# A nanobody against a bacterial carrier domain-containing protein

Our target is a carrier domain-containing protein from bacteria, with this sequence: MITRKQSLDLVIQRLGSLALELGKPALLNADESTHLFGDAAHLDSIGLVTLIADLEQDIFNQFGKRVTLADEKAMSRLTSPFRRVGLLADYMVEVVNKV

Here is the starting nanobody, numbered sequentially along the chain: QVQLVESGGGLVQTGGSLRLSCAASGRTSSLFLMGWFRQAPGKEREFVSSIVLSEGYTFYANSVKGRFTISRDNAKNTVYLQMNSLKAEDTAVYYCAAARKGRYYVKNPEYFDYWGQGTQVTVSS

Predicted starting complex, target first:
Amino acid sequence: MITRKQSLDLVIQRLGSLALELGKPALLNADESTHLFGDAAHLDSIGLVTLIADLEQDIFNQFGKRVTLADEKAMSRLTSPFRRVGLLADYMVEVVNKV
Amino acid sequence: QVQLVESGGGLVQTGGSLRLSCAASGRTSSLFLMGWFRQAPGKEREFVSSIVLSEGYTFYANSVKGRFTISRDNAKNTVYLQMNSLKAEDTAVYYCAAARKGRYYVKNPEYFDYWGQGTQVTVSS
Repeated sequence: MITRKQSLDLVIQRLGSLALELGKPALLNADESTHLFGDAAHLDSIGLVTLIADLEQDIFNQFGKRVTLADEKAMSRLTSPFRRVGLLADYMVEVVNKV
Repeated sequence: QVQLVESGGGLVQTGGSLRLSCAASGRTSSLFLMGWFRQAPGKEREFVSSIVLSEGYTFYANSVKGRFTISRDNAKNTVYLQMNSLKAEDTAVYYCAAARKGRYYVKNPEYFDYWGQGTQVTVSS
């Protein structure tokens, strides 16, 4: 089982690692309200896919669970879990704890 | 496993300058971030400035932008805070803090793993 704090910390830690690779220091100052993907967001599609793949690997490494965060249903939702850091953290809790 | 030692605090007049130093010792290769927080009497500890040690990215509280400059000397495992145009409201105990690699919160004191004992800065009018 994953807590919300563990989930949020995973997202922010992976954003920080990606921020260094992309030269985007604003992502090192992320919080729950930080825009991830969409208009006025810090990541493009490739950045988002990279983040999601890294998080799926982290979940497997730390919890032994194979999850898919970026399925068609998640990507097409009007209130996408990928728009903000906090929404993604909440979505990860939901997905990991159902498995 | 990391010790932080601050120096350079003291008494200074309004408009003056002061330079703080923080030397890190121990397992310093594990550090990602070093920075400064301050606490005035009766107030909560607040973020002042931080620097990513390898890349050199800097972050500042709005109240100190343009007046304070953080820098690093990686060969000496030391960071500096140059404080110019000092005001009475800058009076506080200044704490050096450091975070290990993987701690990508650059302003939140909860995620700094190591702390110095603090150095008093007093700005008199």

Every structure and binding effect we discuss is computed, not measured.

## The CDR2 edge and the CDR3 tyrosines

We begin with the nanobody mutant E55->G/F59->G/Y104->D/Y111->H. In CDR2, E55 rests on the target's L20 and F59 on its L28. In CDR3, Y104 spreads across target Q13, G16, S17, L20 and L28, while Y111 hydrogen-bonds to target K5 and D9. If you make these substitutions, predicted binding goes down. The mutant cannot be placed reliably on the target. Stripping aromatic rings from a leucine patch is a plausible cause, though we cannot single out any substitution. The starting design remains the parent, our best design so far.

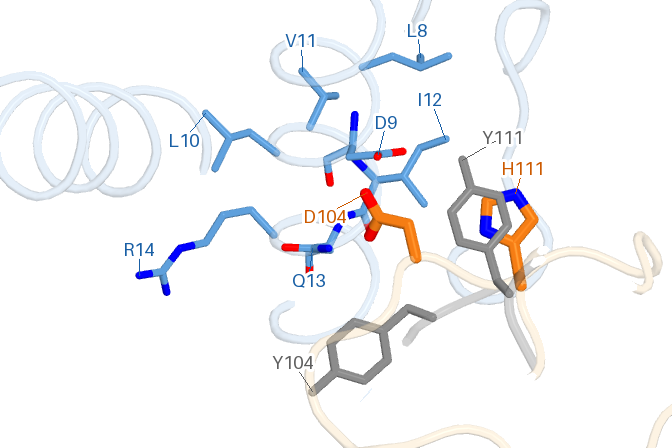
Y104->D/Y111->H laid onto the parent's pose near target D9, I12 and Q13, with old side chains gray, new ones orange and target residues blue. In every panel, a dashed line is a polar contact in that particular model; the text follows the consensus of the predictions, so the two can differ.

Now take Y57->H, in CDR2, where the tyrosine lies against the target's P25. Modeling suggests that the nanobody retains about the same affinity. Histidine keeps the proline contact, so either flat ring seems to serve. Elsewhere, F32 reaches target L28 and Y104 gains a backbone hydrogen bond with target Q13, while Y111 loses its bond to target D9. We keep the tyrosine.

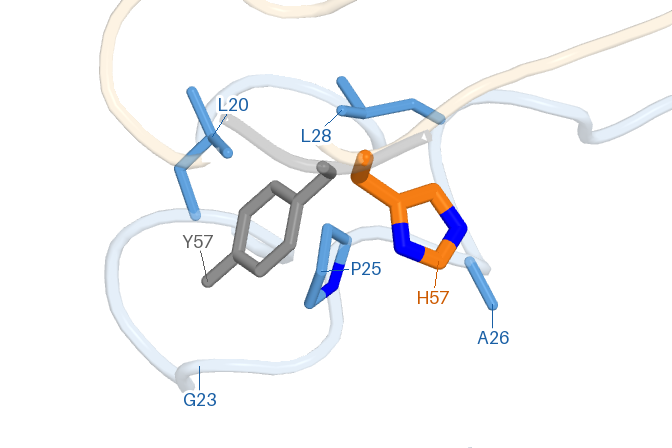
Y57->H beside target L20, P25 and L28.

The same substitution returns in Y57->H/Y104->T/Y105->L/Y111->D. The new position here is Y105, which hydrogen-bonds to the target's D9 and leans on its I12. The thing to note is that computed binding goes down, and no dependable pose emerges. Since Y57->H alone is tolerated, the loss probably comes from replacing the CDR3 tyrosines, which offer both broad rings and hydrogen-bonding hydroxyls.

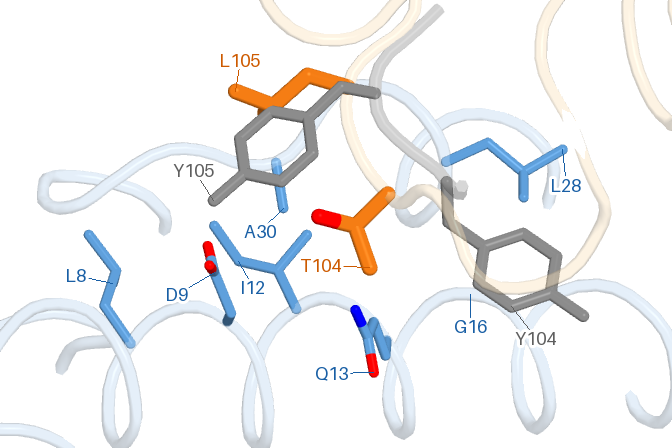
Y104->T/Y105->L laid onto the parent's pose, with target D9, I12, Q13 and L28.

## Around the target's L20, L28 and N29

Consider K107->T, at a CDR3 lysine that lies against the target's N29. In the prediction, this seems to help binding. Threonine only grazes N29, but the nanobody's Y104 and Y105 both gain backbone hydrogen bonds with target Q13. The benefit may therefore come from how the loop settles, more than from anything threonine touches. This mutant becomes the parent.

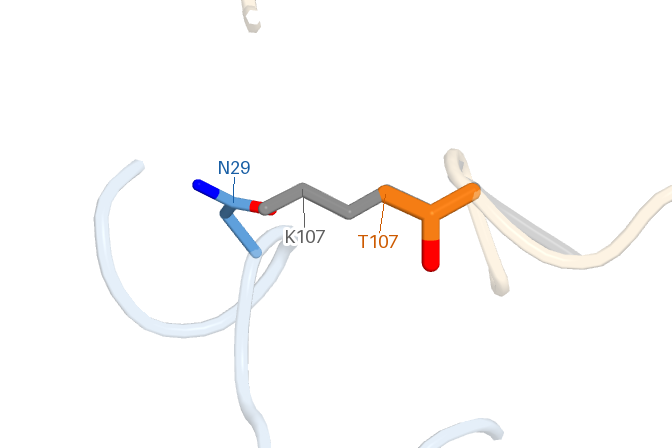
K107->T beside target N29, with the old nanobody laid onto the new pose.

Over in CDR1, F32->W enlarges a ring that contacts the target's L20. Against this target, the mutant is predicted to be about as good a binder as the parent. Tryptophan spans target L20 and L28, and the nanobody's Y57 also reaches L28, but Y105 loses its backbone bond with target Q13. Perhaps these changes cancel. F32 stays.

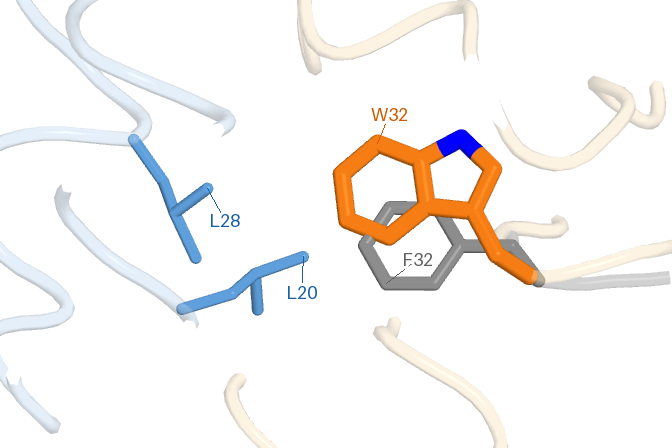
F32->W with target L20 and L28.

Next, T107->K/F112->L restores the lysine in place of the threonine that brushes target N29, and changes a CDR3 phenylalanine with no lasting target contact. Predicted affinity decreases relative to the parent, and the pose is uncertain. Undoing a helpful substitution may be explanation enough; we cannot say what F112->L adds.

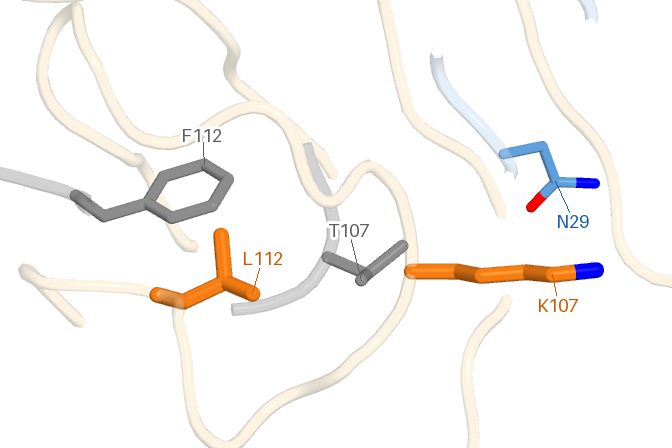
T107->K/F112->L, shown with target N29.

In M34->V/E55->G, the CDR1 methionine has no regular contact with the target, and E55 by now only skims the target's L20. Make this pair, and modeled binding falls. Neither new residue holds a target contact, so the contacts explain little. Altered packing within the nanobody or a looser CDR2 could be responsible.

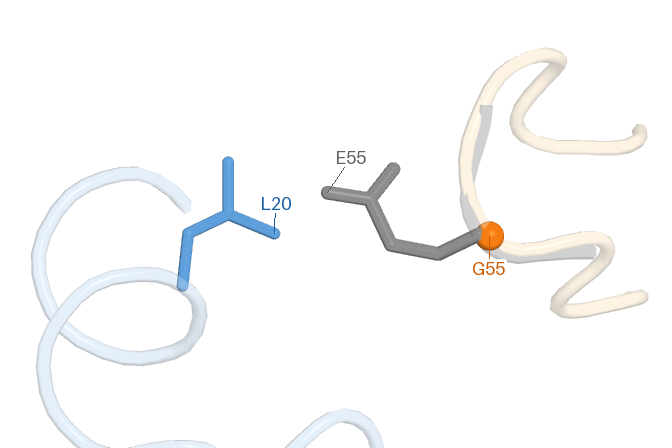
E55->G near target L20.

What about F32->L/Y105->K? F32 sits on target L20, while Y105 lies along target D9 and I12 and has a backbone bond with Q13. This pair seems to hurt predicted binding badly, leaving no trustworthy pose. You might expect lysine to suit the acidic D9, but any such attraction apparently fails to make up for losing both aromatic rings.

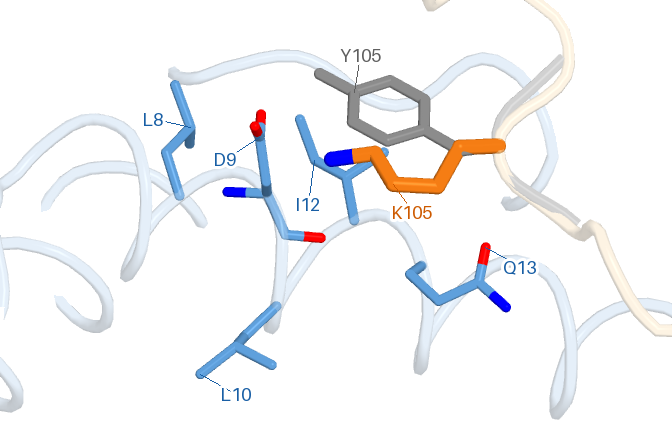
Y105->K laid onto the parent's pose, near target D9, I12 and Q13.

Now consider V106->I/T107->K. In CDR3, V106 contacts the target's L28, and T107 lightly touches its N29. In the model, this mutant is a far better binder than the parent. Isoleucine stays on L28. The lysine lies against N29, hydrogen-bonds to its side chain and backbone, and forms a salt bridge with target D31. The nanobody's F32 and Y104 also pick up target L28, and F59 picks up target P25.

Because the lysine is a reversion, this mutant differs from the starting design only by V106->I. A slightly larger branched side chain probably seats the loop so that K107 can reach its polar partners. We carry I106 and K107 forward in the new parent.

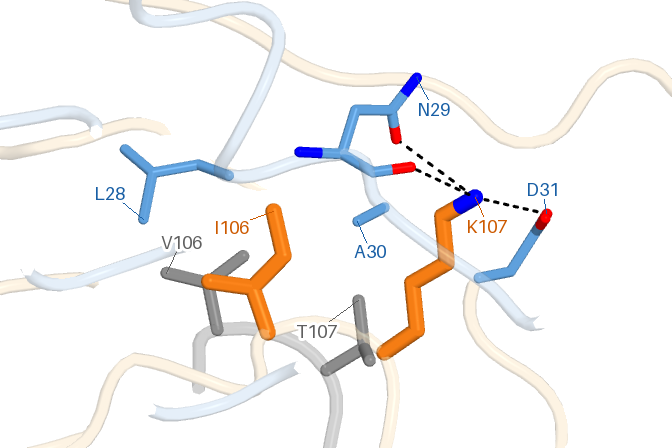
V106->I/T107->K with target L28, N29, A30 and D31.

## CDR3 along the helix bearing D9 and Q13

Our next mutant is Y104->W/Y105->R/I106->L/N108->D. Y104 covers the target from Q13 across to L28, Y105 contacts its D9 and I12, I106 meets its L28, and N108 just brushes its D9. Computed affinity drops far below the parent's.

Arginine does make a salt bridge with target D9, and leucine touches target L28 and N29. But tryptophan keeps only target G16 and L28, positions 104 and 105 lose their backbone bonds with target Q13, and D108 finds no stable partner. K107 also loses part of its hold on target N29. A new charge pair seems poor compensation for a disturbed loop.

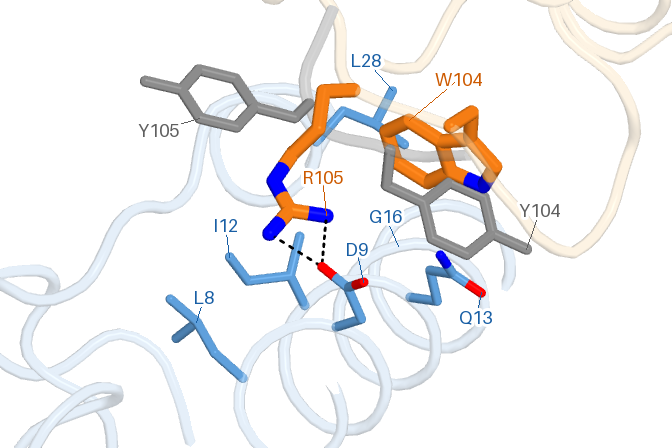
Y104->W/Y105->R near target D9, I12, G16 and L28, with the old nanobody laid onto the new pose.

With G102->D/Y104->M/K107->L/N108->L, we again change the broadly contacting Y104 and the peripheral N108. We also replace G102, which has a backbone bond with target Q13, and K107, the partner of target N29 and D31. If you make these substitutions, expected binding falls steeply, with no clear pose to inspect. Leucine cannot reproduce lysine's polar bonds, and aspartate may crowd the glycine's place, but their effects cannot be separated from the rest.

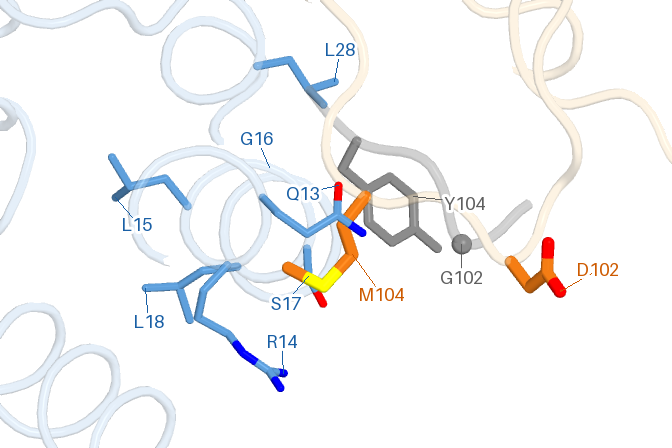
G102->D/Y104->M laid onto the parent's pose, with target Q13, G16, S17 and L28.

Then comes Y57->A/G102->K, changing the ring on target P25 and that same glycine beside target Q13. Modeling suggests a large loss of affinity and gives no reliable placement. Alanine may be too small to cover the proline, or CDR3 may need glycine's compactness and flexibility, or both.

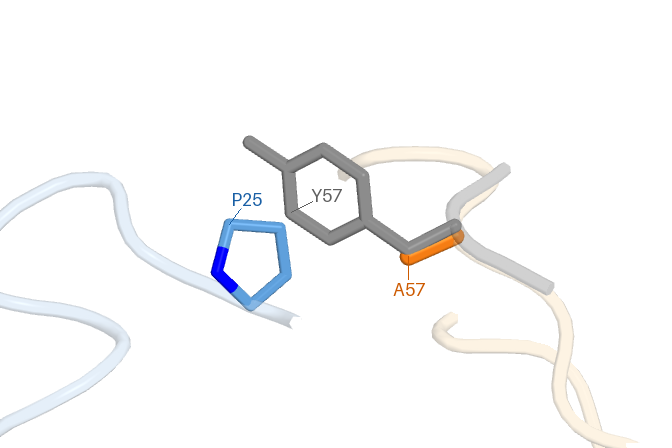
Y57->A beside target P25.

Y104->I lets us look at one position alone. The tyrosine touches target Q13, G16, S17, L20 and L28, with a backbone bond to Q13. Note here that predicted binding goes down sharply. Isoleucine rests only against G16. The backbone bonds from the nanobody's positions 102 and 104 move to target S17, and Y105 loses its bond with Q13 while gaining one to target D9. The target's G16, having no side chain, probably leaves a shallow surface that a flat ring covers well, and the loop appears to slip without that ring.

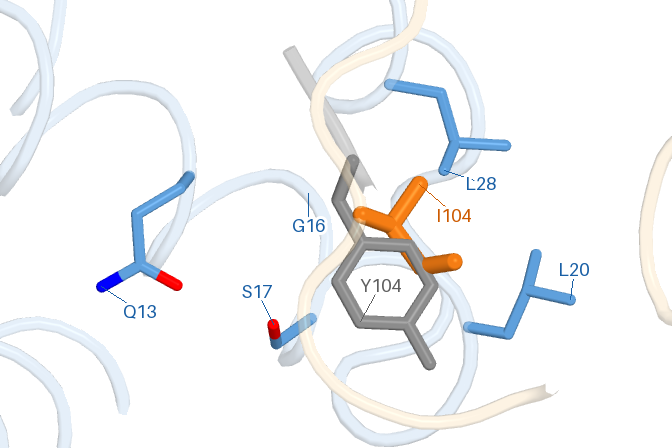
Y104->I among target Q13, G16, S17, L20 and L28.

Let's turn to K107->M/E110->W. K107 bonds with target N29 and D31, while E110, also in CDR3, forms a salt bridge with target K5 but sits near the like-charged D9. By the calculation, this seems to hurt binding severely, and the pose is unresolved. Both replacements are uncharged, so the lost polar pairings probably outweigh any relief from repulsion.

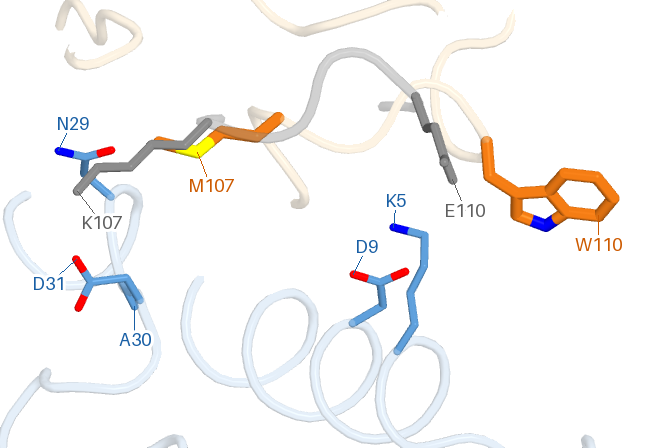
K107->M/E110->W with target K5, D9, N29 and D31.

Y105->M isolates the tyrosine that lies over target D9 and I12 and has a backbone bond with Q13. The mutant is predicted to be a worse binder than the parent. Methionine touches the same residues but lacks the hydrogen bond. Farther away, F32 and Y104 let go of target L28, and F59 of target P25. This suggests that the rigid ring helps position the whole binding face, and we keep it.

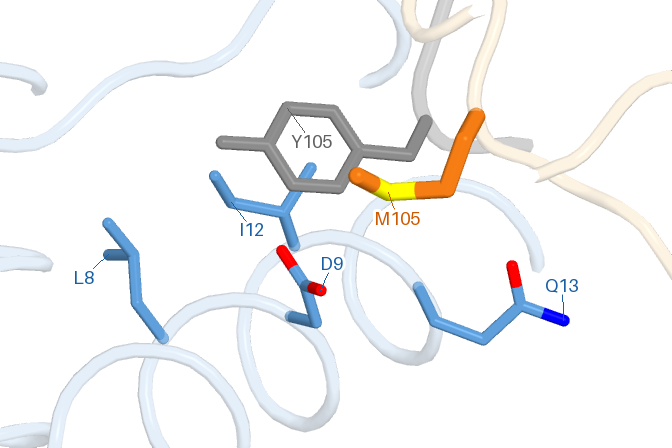
Y105->M beside target D9, I12 and Q13.

## Where CDR2 and CDR3 share the target's surface

Now take L33->A/V52->I/R103->N/F112->L. Neither L33 in CDR1 nor F112 has a persistent target contact. V52 in CDR2 just reaches target L28, and R103 in CDR3 grazes target Q13. Predicted affinity increases relative to the parent.

I52 now sits firmly against L28, N103 still only grazes Q13, and A33 and L112 make no regular contact. The nanobody's E55 and Y57 take over target L20 from F32 and Y104, and I106 loses its contact with target L28. Better filling by I52 is a reasonable guess, but no mutant tests it alone. All four substitutions go into the new parent.

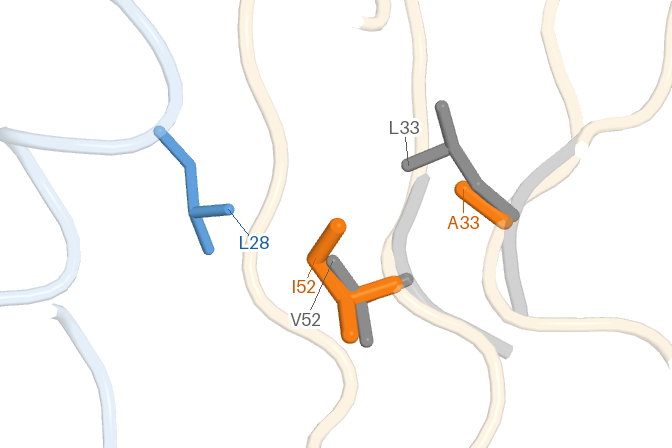
L33->A/V52->I, shown with target L28.

From there we make Y57->L/F59->Y/G102->L/Y105->A. Y57 covers target L20 and P25, and F59 covers target P25, L28 and N29. G102 and Y105 have backbone bonds with target Q13, and Y105 also lies along its D9 and I12. Make these changes, and modeled binding goes down a long way, without a convincing pose. That fits the sensitivity we have seen at Y105, though the other substitutions may contribute.

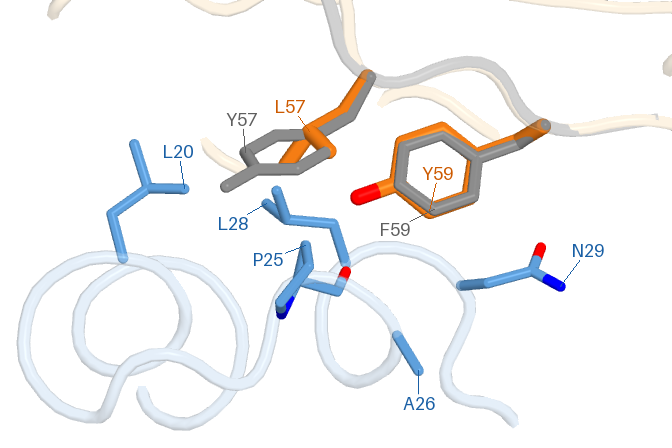
Y57->L/F59->Y laid onto the parent's pose, near target L20, P25, L28 and N29.

Y105->R/K107->S replaces the ring over target D9, I12 and Q13, together with the lysine bonded to target N29. Modeling suggests that the nanobody loses a great deal of affinity, and its position is uncertain. Serine is probably too short to bond as lysine does, and arginine may be a poor stand-in for the ring, even beside an aspartate.

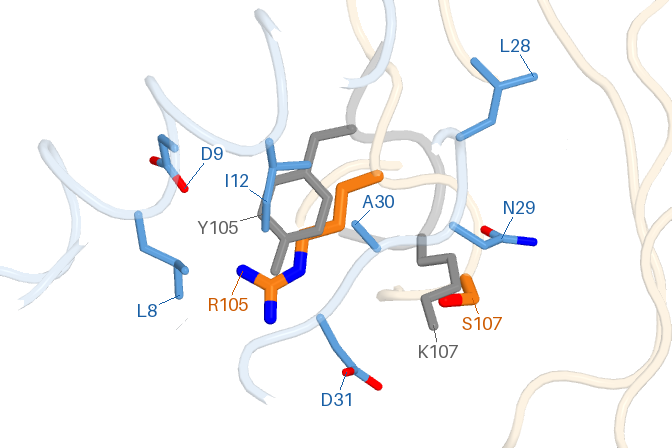
Y105->R/K107->S with target D9, I12, N29 and D31.

In Y57->E/Y105->S, we change the tyrosine on target L20 and P25 and the one on target D9, I12 and Q13. Note that computed binding falls far below the parent's. We have no dependable structure, but a charged glutamate and a small serine would likely cover the nonpolar parts of these patches poorly. The parent stands.

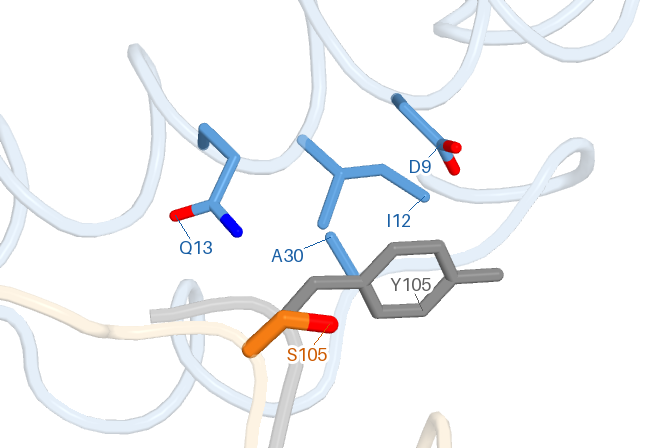
Y105->S near target D9, I12 and Q13.

## What this target wants from a binder

Our best design carries L33->A/V52->I/R103->N/V106->I/F112->L. It is predicted to bind far better than the starting nanobody, and its interface is modeled with confidence.

Here is its sequence: QVQLVESGGGLVQTGGSLRLSCAASGRTSSLFAMGWFRQAPGKEREFVSSIILSEGYTFYANSVKGRFTISRDNAKNTVYLQMNSLKAEDTAVYYCAAARKGNYYIKNPEYLDYWGQGTQVTVSS

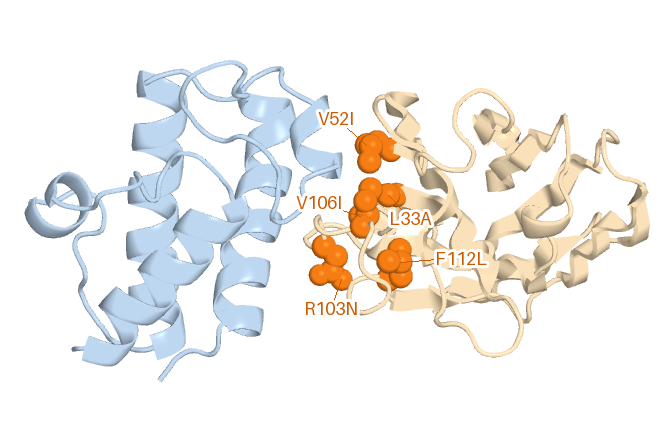
The whole final complex, with the target pale blue, the nanobody pale orange and the side chains that differ from the start as orange spheres.

The predictions favor a CDR3 that lies close along the target's helix, with backbone hydrogen bonds from G102, Y104 and Y105 to target Q13. They favor tyrosine at 104, over target G16, S17 and L28, and tyrosine at 105, over target D9 and I12. Single substitutions support both choices.

Around the target's L20, P25 and L28, they favor hydrophobic cover from the nanobody's F32, I52, Y57 and F59, with other rings tolerated at 32 and 57 in earlier parents. Isoleucine is favored at 106, apparently for how it seats the loop. Alongside it, they favor a long, polar K107 that hydrogen-bonds to target N29, although its salt bridge with D31 does not persist in the final model. At the other edge, E110 pairs with target K5 and Y111 bonds to target D9, but neither is tested alone.

What should you avoid? Predicted binding suffers when the central tyrosines give way to aliphatic residues. On the less direct evidence of combined substitutions, it also suffers when you trade those rings for charged or small side chains, add a side chain at 102, or strip the aromatic rings from CDR2. Above all, the predictions favor keeping the aromatic face and its backbone bonds, and adjusting the fit around them.